User: The target is subtilisin inhibitor 1 from Solanoideae: MESEKCQCSQYQQYKYNEKSPKTWPELVGLLGDEAAKVIQAEIPNLQIIQIIHPPWALTQDLRDSRVRILVDRFNRVSMPPSIG
My starting antibody Fv, with its heavy (HC) and light (LC) chains each numbered sequentially, is: VH: QVQLVQSGAEVKKPGASVKVSCKAFGYTFIKYEIHWVRQAPGQGLEWVGWIETRIGYANYAQKFQGRVTMTRDTSISTAYMELSRLRSDDTAVYYCARKGKDSTWLAIWGQGTMVTVSS VL: DIQMTQSPSSVSASVGDRVTIACRASESIDKYLNWYQQRPGKAPQLLIYAASNLQSGVPSRFSGSGSGTDFTLTINSLQPEDFATYYCQQQFDVTLTFGGGTKLEIK

Structure prediction before any mutation:
Amino acid sequence: MESEKCQCSQYQQYKYNEKSPKTWPELVGLLGDEAAKVIQAEIPNLQIIQIIHPPWALTQDLRDSRVRILVDRFNRVSMPPSIG
Amino acid sequence: QVQLVQSGAEVKKPGASVKVSCKAFGYTFIKYEIHWVRQAPGQGLEWVGWIETRIGYANYAQKFQGRVTMTRDTSISTAYMELSRLRSDDTAVYYCARKGKDSTWLAIWGQGTMVTVSS
Amino acid sequence: DIQMTQSPSSVSASVGDRVTIACRASESIDKYLNWYQQRPGKAPQLLIYAASNLQSGVPSRFSGSGSGTDFTLTINSLQPEDFATYYCQQQFDVTLTFGGGTKLEIK
């Protein structure tokens, strides 16, 4: 494929991450620590993995090197983790 | 300023569906979740569910599981709640609401949408 | 879901009275309980967050207390503008639940 498509794919992927970020829907229901291990193994250089317990009082910033794993009161992943 | 503006009143027959919209103004839509709360005439507040607006994942109160669908369109900063197989006890004002900045309480409320289900 | 039970469902009181409204959770919610006031025809407005913290602009005659499963809202000197319905709401779980409400009528 042409180098322009590679560049377009890179820009589309960057834009995609802001509005349609990488998610892990398959991890819903796992314990927070189990989910964190899966994510870390898939992205070894990920800078920040946080397990967030209720109440979820999250900062409204978005970061391309962070995953916040939102767990319920039973420490089970409550929604798909995502990069952001 | 920050506000949520909802679609107009609806009259439906039992068995139909209704889709209520909630358009956000004055803030970055994908940074805040949208909650839906209803209130039947003369009755209390009842939480229906919420949608995480960036990835579009929704959580519903168990009572509504299987009948409610929450979606959003980030390009127009709008959340939607669709309730199907309507019955007369679904008659209520439906609110969308957003949490306050760095808070856990519902601080910003839409004006409400009256949905009337009558045979 | 965590069930929230309010009592009484309604109360009639005079200006100057002390009114206490109770809210009970079906399981411990620590201090993660909010109180809202709803005037007729209006959306609810926050009064108290985290059981006992007054929201900015709320008169000091309002106070909240409790933790675990049992919570109270107290209006120490009832004013005419306090005619409204009051709701507790837990924020401990990922799902939210409200109490059934307490309608306060001013005699």
């Amino acid at each position: 494929m042409e180098s322009e498509k590679c560049q377009c794919s890179q820009y589309q992927q960057y834009k995609y991450n802001e509005k349609s970020p990488k998610t892990w829907p398959e991890l819903v229901g796992l314990l927070g620590d189990e989910a964190a291990k899966v994510i870390q193994a898939e992205i070894p250089n990920l800078q920040i993995i946080q397990i967030i317990h209720p109440p979820w009082a999250l900062t409204q910033d978005l970061r391309d090197s962070r995953v916040r794993i939102l767990v319920d009161r039973f420490n089970r992943v409550s929604m798909p983790p995502s990069i952001g | 300023q920050v506000q949520l503006v909802q679609s107009g009143a609806e009259v439906k027959k039992p068995g139909a569906s209704v889709k209520v919209s909630c358009k956000a103004f004055g803030y970055t839509f994908i940074k805040y979740e949208i909650h839906w709360v209803r209130q039947a005439p003369g009755q209390g507040l009842e939480w229906v569910g919420w949608i995480e607006t960036r990835i579009g994942y929704a959580n519903y109160a168990q009572k509504f599981q299987g009948r409610v669908t929450m979606t959003r369109d980030t390009s127009i900063s709008t959340a939607y709640m669709e309730l199907s197989r309507l019955r007369s006890d679904d008659t209520a004002v439906y609110y969308c609401a957003r949490k306050g900045k760095d808070s856990t309480w519902l601080a910003i409320w839409g004006q409400g949408t009256m949905v009337t289900v009558s045979s | 879901d965590i069930q929230m039970t309010q009592s009484p469902s309604s109360v009639s009181a005079s200006v100057g009275d002390r009114v206490t409204i109770a809210c009970r959770a079906s399981e411990s919610i620590d201090k993660y309980l909010n109180w809202y006031q709803q005037r007729p025809g209006k959306a609810p407005q926050l009064l108290i967050y985290a059981a006992s913290n007054l929201q900015s602009g709320v008169p000091s005659r309002f106070s909240g207390s409790g933790s675990g499963t049992d919570f109270t809202l107290t209006i120490n000197s009832l004013q005419p503008e306090d005619f409204a319905t009051y709701y507790c709401q837990q924020q401990f779980d990922v799902t939210l639940t409200f109490g059934g409400g307490t309608k306060l009528e001013i005699k």

Reply: The structures and binding effects are all computed rather than measured, so they may be mistaken.

User: Relative to the starting Fv, is the HC I30L/HC W50F/LC D93Y mutant a tighter or a looser binder?

Reply: Far looser, by prediction. Originally, HC W50 lies against target W56 and M79, LC D93 forms a salt bridge with target R73, and HC I30 only grazes the target. The mutant cannot be placed reliably. A smaller ring and a lost charge are both plausible causes. The starting Fv remains the parent sequence.

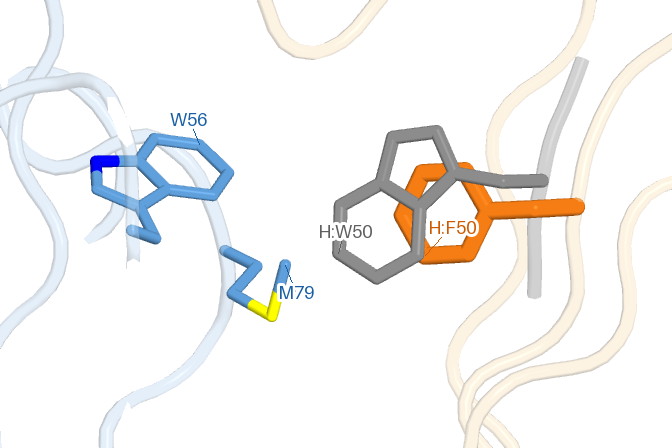
HC W50F is shown by target W56 and M79, with the old side chain gray, the new one orange and target residues blue. Each close-up shows one of several predicted models, with close polar atoms joined by dashes; the description keeps to bonds found in a majority of the models.

User: Can you tell me whether HC T53P/LC F92Y damages the interface?

Reply: No, predicted binding holds, and the parent sequence stays. HC position 53 makes no lasting contact as either residue. LC Y92 meets target R73 more fully than phenylalanine does, while HC I55 loses target P21.

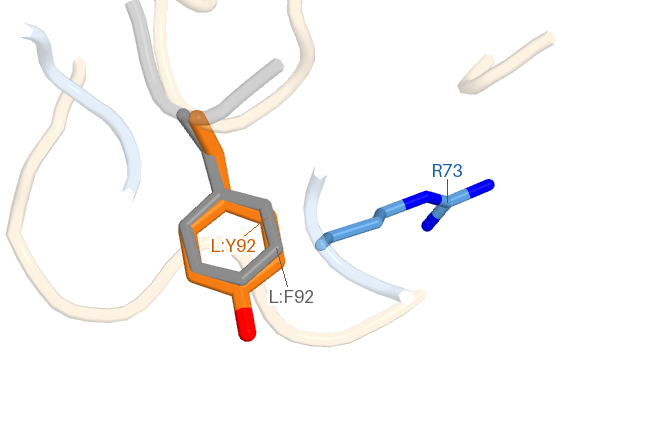
LC F92Y is shown by target R73.

User: Could HC Y57H/LC Y32M weaken the interaction?

Reply: Yes, it is predicted to, so the pair is dropped. The smaller, more polar HC H57 keeps target P80 but trades M79 for T23, and HC I55 loses target M79 and P80. LC M32 still meets target P55, so poorer coverage of the nonpolar M79 and P80 patch seems the likelier cause.

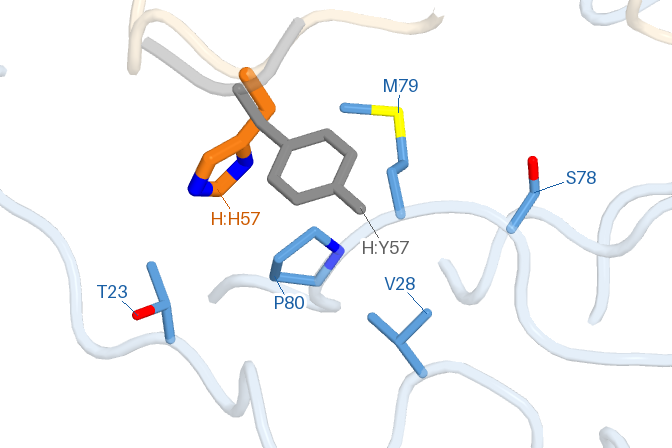
HC Y57H is shown by target T23, M79 and P80.

User: So if I introduce HC Y32F/HC T104P, does binding go down?

Reply: No, predicted binding goes up, and this becomes the parent sequence. HC F32 keeps its contact with target Q60 without the hydroxyl. In CDR-H3, HC P104 retains target P55 but gives up A57, and HC I55 loses target P21. The contacts do not explain the gain, though proline may stiffen the loop helpfully.

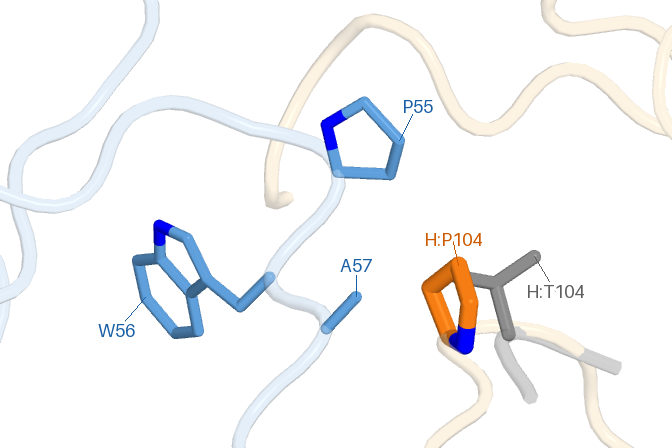
HC T104P is shown by target P55, W56 and A57.

User: Is HC K31E/HC K99H tighter or looser than the parent sequence?

Reply: Looser in the model, so it is set aside. HC K31 and K99 hydrogen-bond to the target backbone at Q60 and W56, respectively. HC E31 still touches Q60 but loses the bond, and HC H99 has no stable contact. Either loss could matter, as could HC I30 and R54 parting from target E18 and P21.

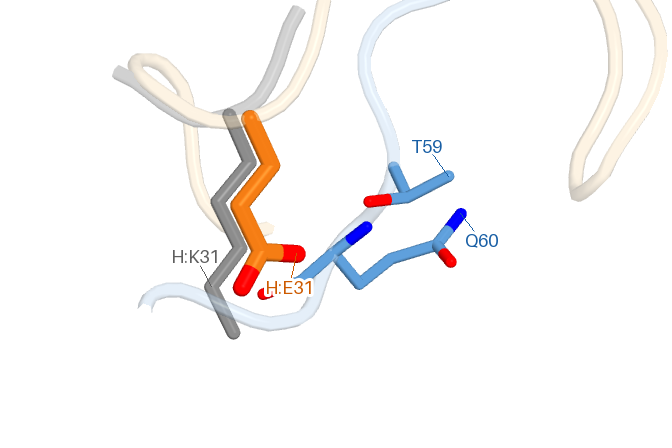
HC K31E is shown by target T59 and Q60.

User: Would LC Y32E/LC D93I damage the interface?

Reply: Yes, predicted binding suffers greatly, and the parent sequence stands. LC Y32 normally rests on target P55, and LC D93 pairs with target R73. No dependable structure emerges for the mutant, but isoleucine cannot form a salt bridge, and glutamate is probably a poor partner for a nonpolar proline ring.

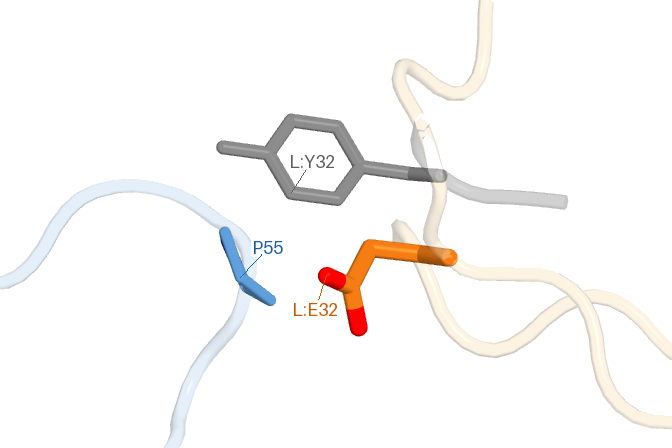
LC Y32E is shown by target P55.

User: Could HC K31Q/HC I55N weaken binding?

Reply: Yes, weakening is expected, so neither replacement is kept. HC Q31 preserves the hydrogen bond to the target Q60 backbone. HC I55 fits against target T23, M79 and P80, whereas asparagine only skims that area, and HC Y57 also loses M79. Although HC N59 picks up M79, a polar residue at HC 55 seems ill suited to this patch.

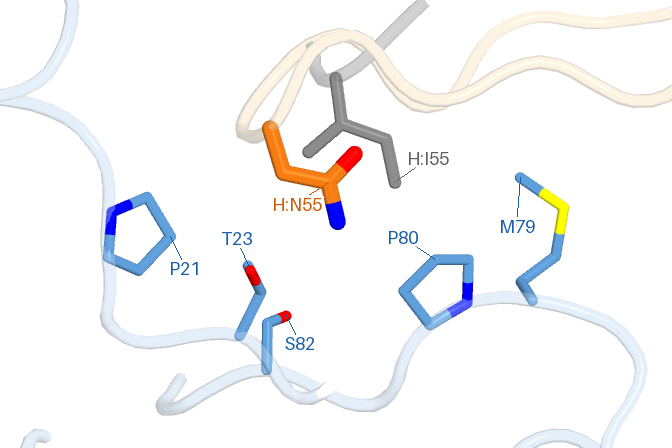
HC I55N is shown by target T23, M79 and P80.

User: If I introduce HC R54S/LC D93Q, does binding drop?

Reply: Yes, it is predicted to drop sharply, leaving the parent sequence in place. HC R54 lies along target P21 and L62 and hydrogen-bonds to S82 and the I83 backbone. Serine is probably too short for that, and LC Q93 lacks the charge that complements target R73. The modelled complex is too uncertain to show new contacts.

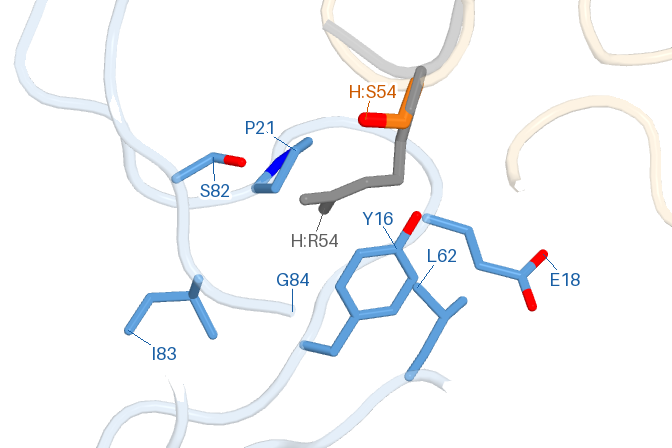
HC R54S is shown by target P21, L62, S82 and I83.

User: Does HC N59L/LC Y32P make a tighter or a looser binder?

Reply: Neither; predicted affinity roughly matches the parent sequence, which stays. HC position 59 remains marginal, near target S78, and HC K99 gains a hydrogen bond to the target L58 backbone. LC P32 meets target P55 as tyrosine does, suggesting that this contact needs no aromatic ring.

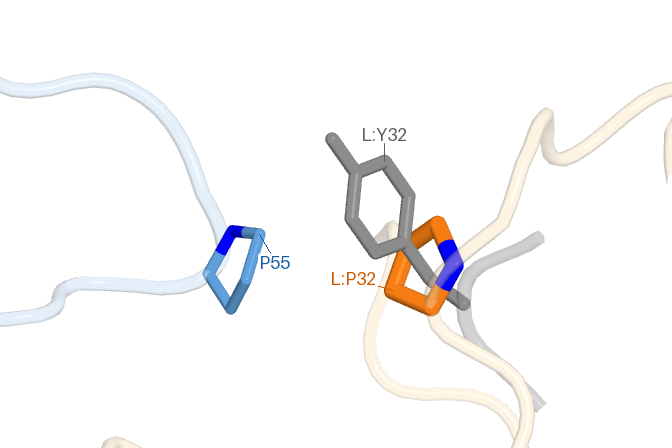
LC Y32P is shown by target P55.

User: Can you say whether HC I55V/HC N59H harms the interface?

Reply: Yes, modelled binding suffers, so the pair is discarded. HC V55 touches target P21 and T23 but no longer M79 or P80. The binder shifts and HC Y57 also loses M79, while HC H59 stays peripheral. Valine is still nonpolar, so reach may matter at HC 55 too.

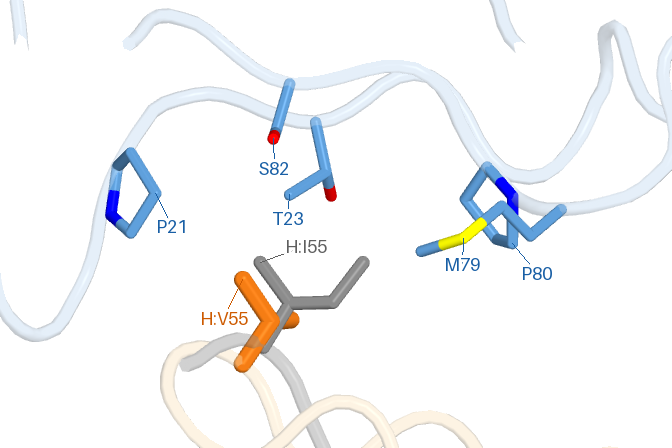
HC I55V is shown by target P21, T23, M79 and P80.

User: Might HC W105D/LC V94M weaken the interaction?

Reply: Yes, that is the prediction, and the parent sequence is unchanged. HC W105 brushes target P55, whereas aspartate makes no lasting contact. LC M94 keeps target W56 but exchanges D72 for S78, and HC I30, R54 and I55 lose contacts too. Either the new charge or the longer methionine could disturb the fit.

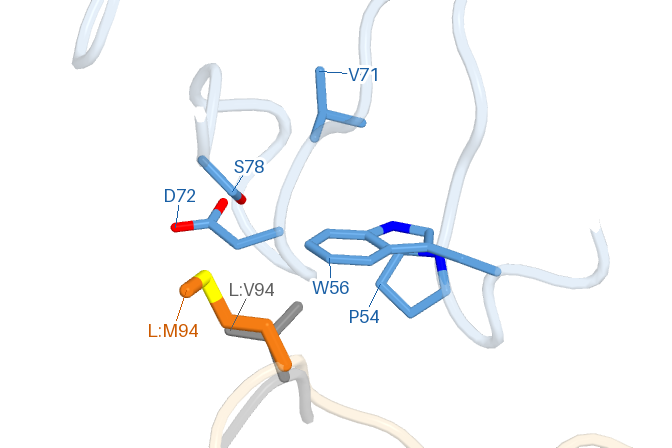
LC V94M is shown by target W56, D72 and S78.

User: So with HC E33F/HC T53P, does binding go down?

Reply: No, it rises in the prediction, making this the parent sequence. HC E33 in CDR-H1 has no stable contact, but phenylalanine reaches target W56 and M79, whose nonpolar side chains suit an aromatic ring. HC P53 stays off the target and also appears in an earlier neutral mutant. That points toward HC F33, without isolating it.

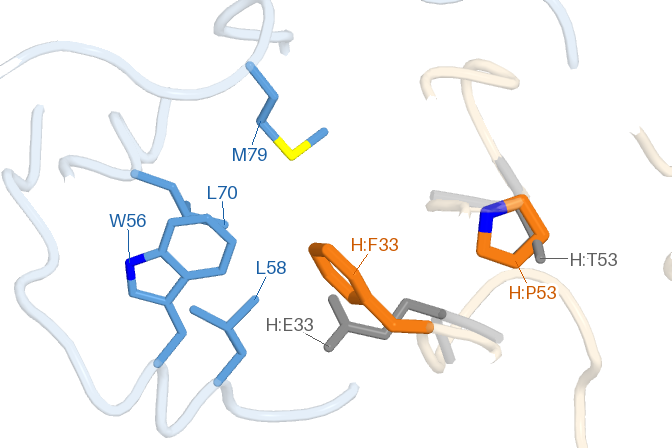
HC E33F/HC T53P is shown with target W56, L58, L70 and M79.

User: Against the parent sequence, is LC Q91F/LC V94G tighter or looser?

Reply: Much looser, as computed, so it is not carried forward. LC F91 makes fuller contact with target P55 than glutamine does, but LC G94 loses target D72 and scarcely reaches W56. Glycine may leave a gap or loosen CDR-L3, though the bulky phenylalanine could also contribute.

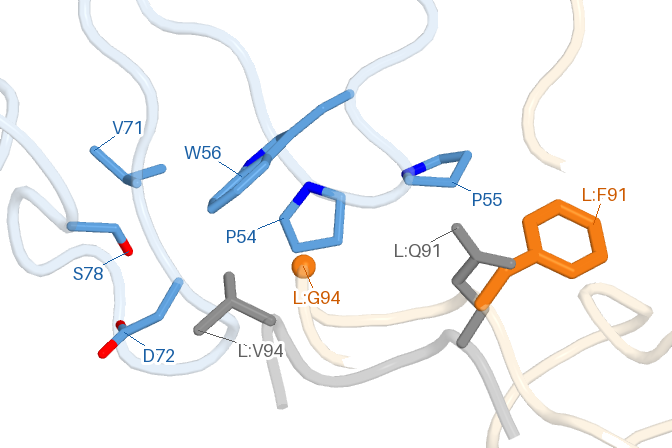
LC Q91F/LC V94G is shown with target P55, W56 and D72.

User: Does HC K31Y/LC D30S/LC T95N damage the interface?

Reply: No, it is predicted to benefit binding, and all three enter the parent sequence. HC Y31 gives up lysine's hydrogen bond to the target Q60 backbone but spreads across Q60, D61 and L62. That broader contact may explain the gain. Neither LC position engages the target before or after, although indirect effects are possible.

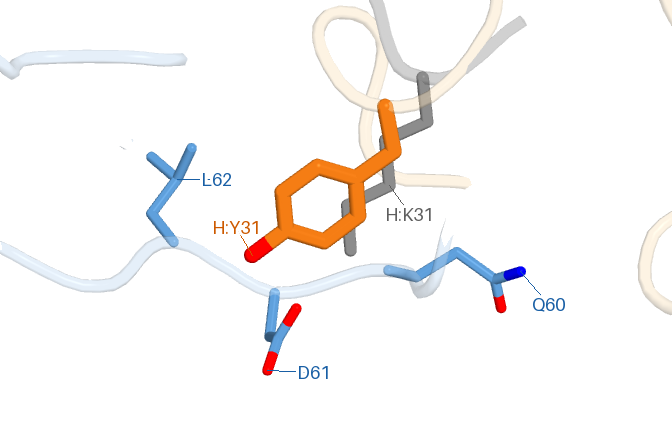
HC K31Y is shown by target Q60, D61 and L62.

User: Could HC T28L/HC K99I weaken the interaction?

Reply: Unlikely; it is expected to stay similar, and the parent sequence is retained. HC position 28 is out of contact either way. HC I99 loses the hydrogen bond to the target W56 backbone, while HC P104 gains target A57 and LC Q91 gains target P55, perhaps compensating.

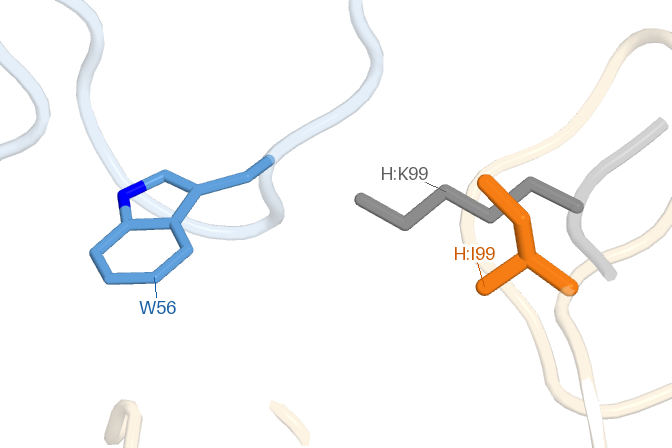
HC K99I is shown by target W56.

User: If I make HC I30L/HC F32V, does binding fall?

Reply: No, predicted binding holds steady, so the parent sequence stays. HC L30 loses a faint contact with target L62, and HC V32 only grazes target Q60, which phenylalanine rests against. HC P104 gains target A57. Both replaced positions appear fairly tolerant.

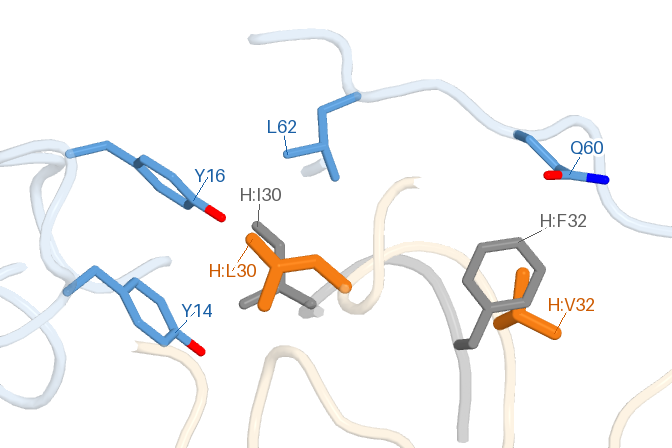
HC I30L/HC F32V is shown with target Q60 and L62.

User: Is the HC Y31N/LC E27D mutant a tighter or a looser binder?

Reply: Looser, by prediction, so it is not adopted. HC N31 keeps target Q60 but loses D61 and L62, while LC D27 preserves the salt bridge to target R73. This supports the idea that tyrosine's broad ring is useful at HC 31.

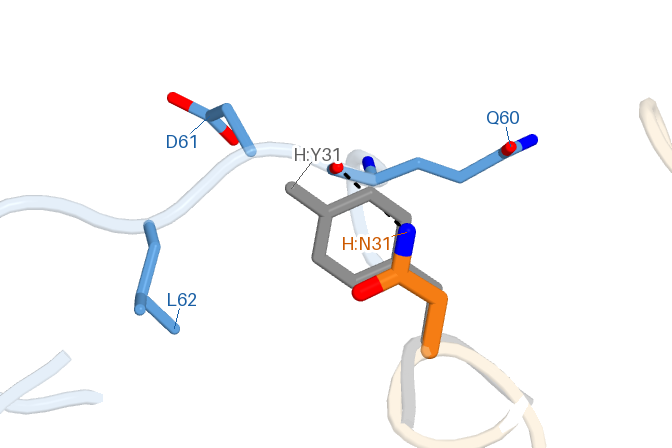
HC Y31N is shown by target Q60, D61 and L62.

User: Which design is best overall?

Reply: The one carrying HC K31Y/Y32F/E33F/T53P/T104P and LC D30S/T95N. It has a confidently modelled interface and is predicted to bind far better than the starting Fv. Its sequence is: VH: QVQLVQSGAEVKKPGASVKVSCKAFGYTFIYFFIHWVRQAPGQGLEWVGWIEPRIGYANYAQKFQGRVTMTRDTSISTAYMELSRLRSDDTAVYYCARKGKDSPWLAIWGQGTMVTVSS VL: DIQMTQSPSSVSASVGDRVTIACRASESISKYLNWYQQRPGKAPQLLIYAASNLQSGVPSRFSGSGSGTDFTLTINSLQPEDFATYYCQQQFDVNLTFGGGTKLEIK

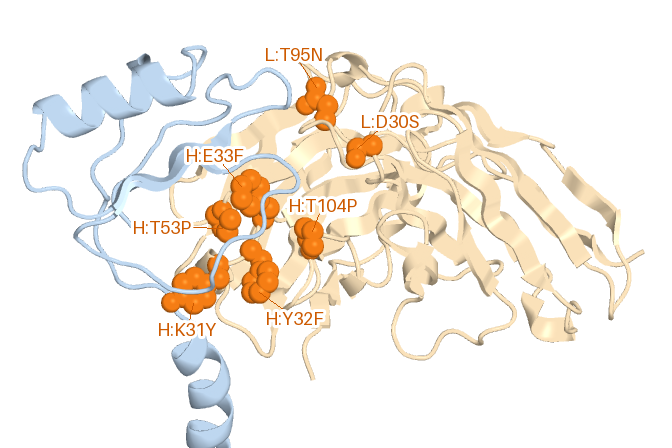
The whole final complex is shown with the target pale blue, the binder pale orange and side chains that differ from the start as orange spheres.

User: What does this target want from a binder?

Reply: The predictions favor generous nonpolar coverage of target W56, M79 and P80, using aromatic rings at HC 33, 50 and 57, isoleucine at HC 55 and valine at LC 94. They also favor tyrosine at HC 31 across target Q60 to L62, and proline at HC 104 beside target P55. The apparent polar anchors are HC R54, bonding to target S82 and I83, and acidic LC 27 and 93, pairing with target R73.

Because the replacements come in groups, each position's role is an inference. Still, the predictions argue against removing the charge at LC 93, shortening HC R54 or I55, shrinking the rings at HC 31, 50 or 57, putting glycine or methionine at LC 94, and placing acidic side chains beside target P55.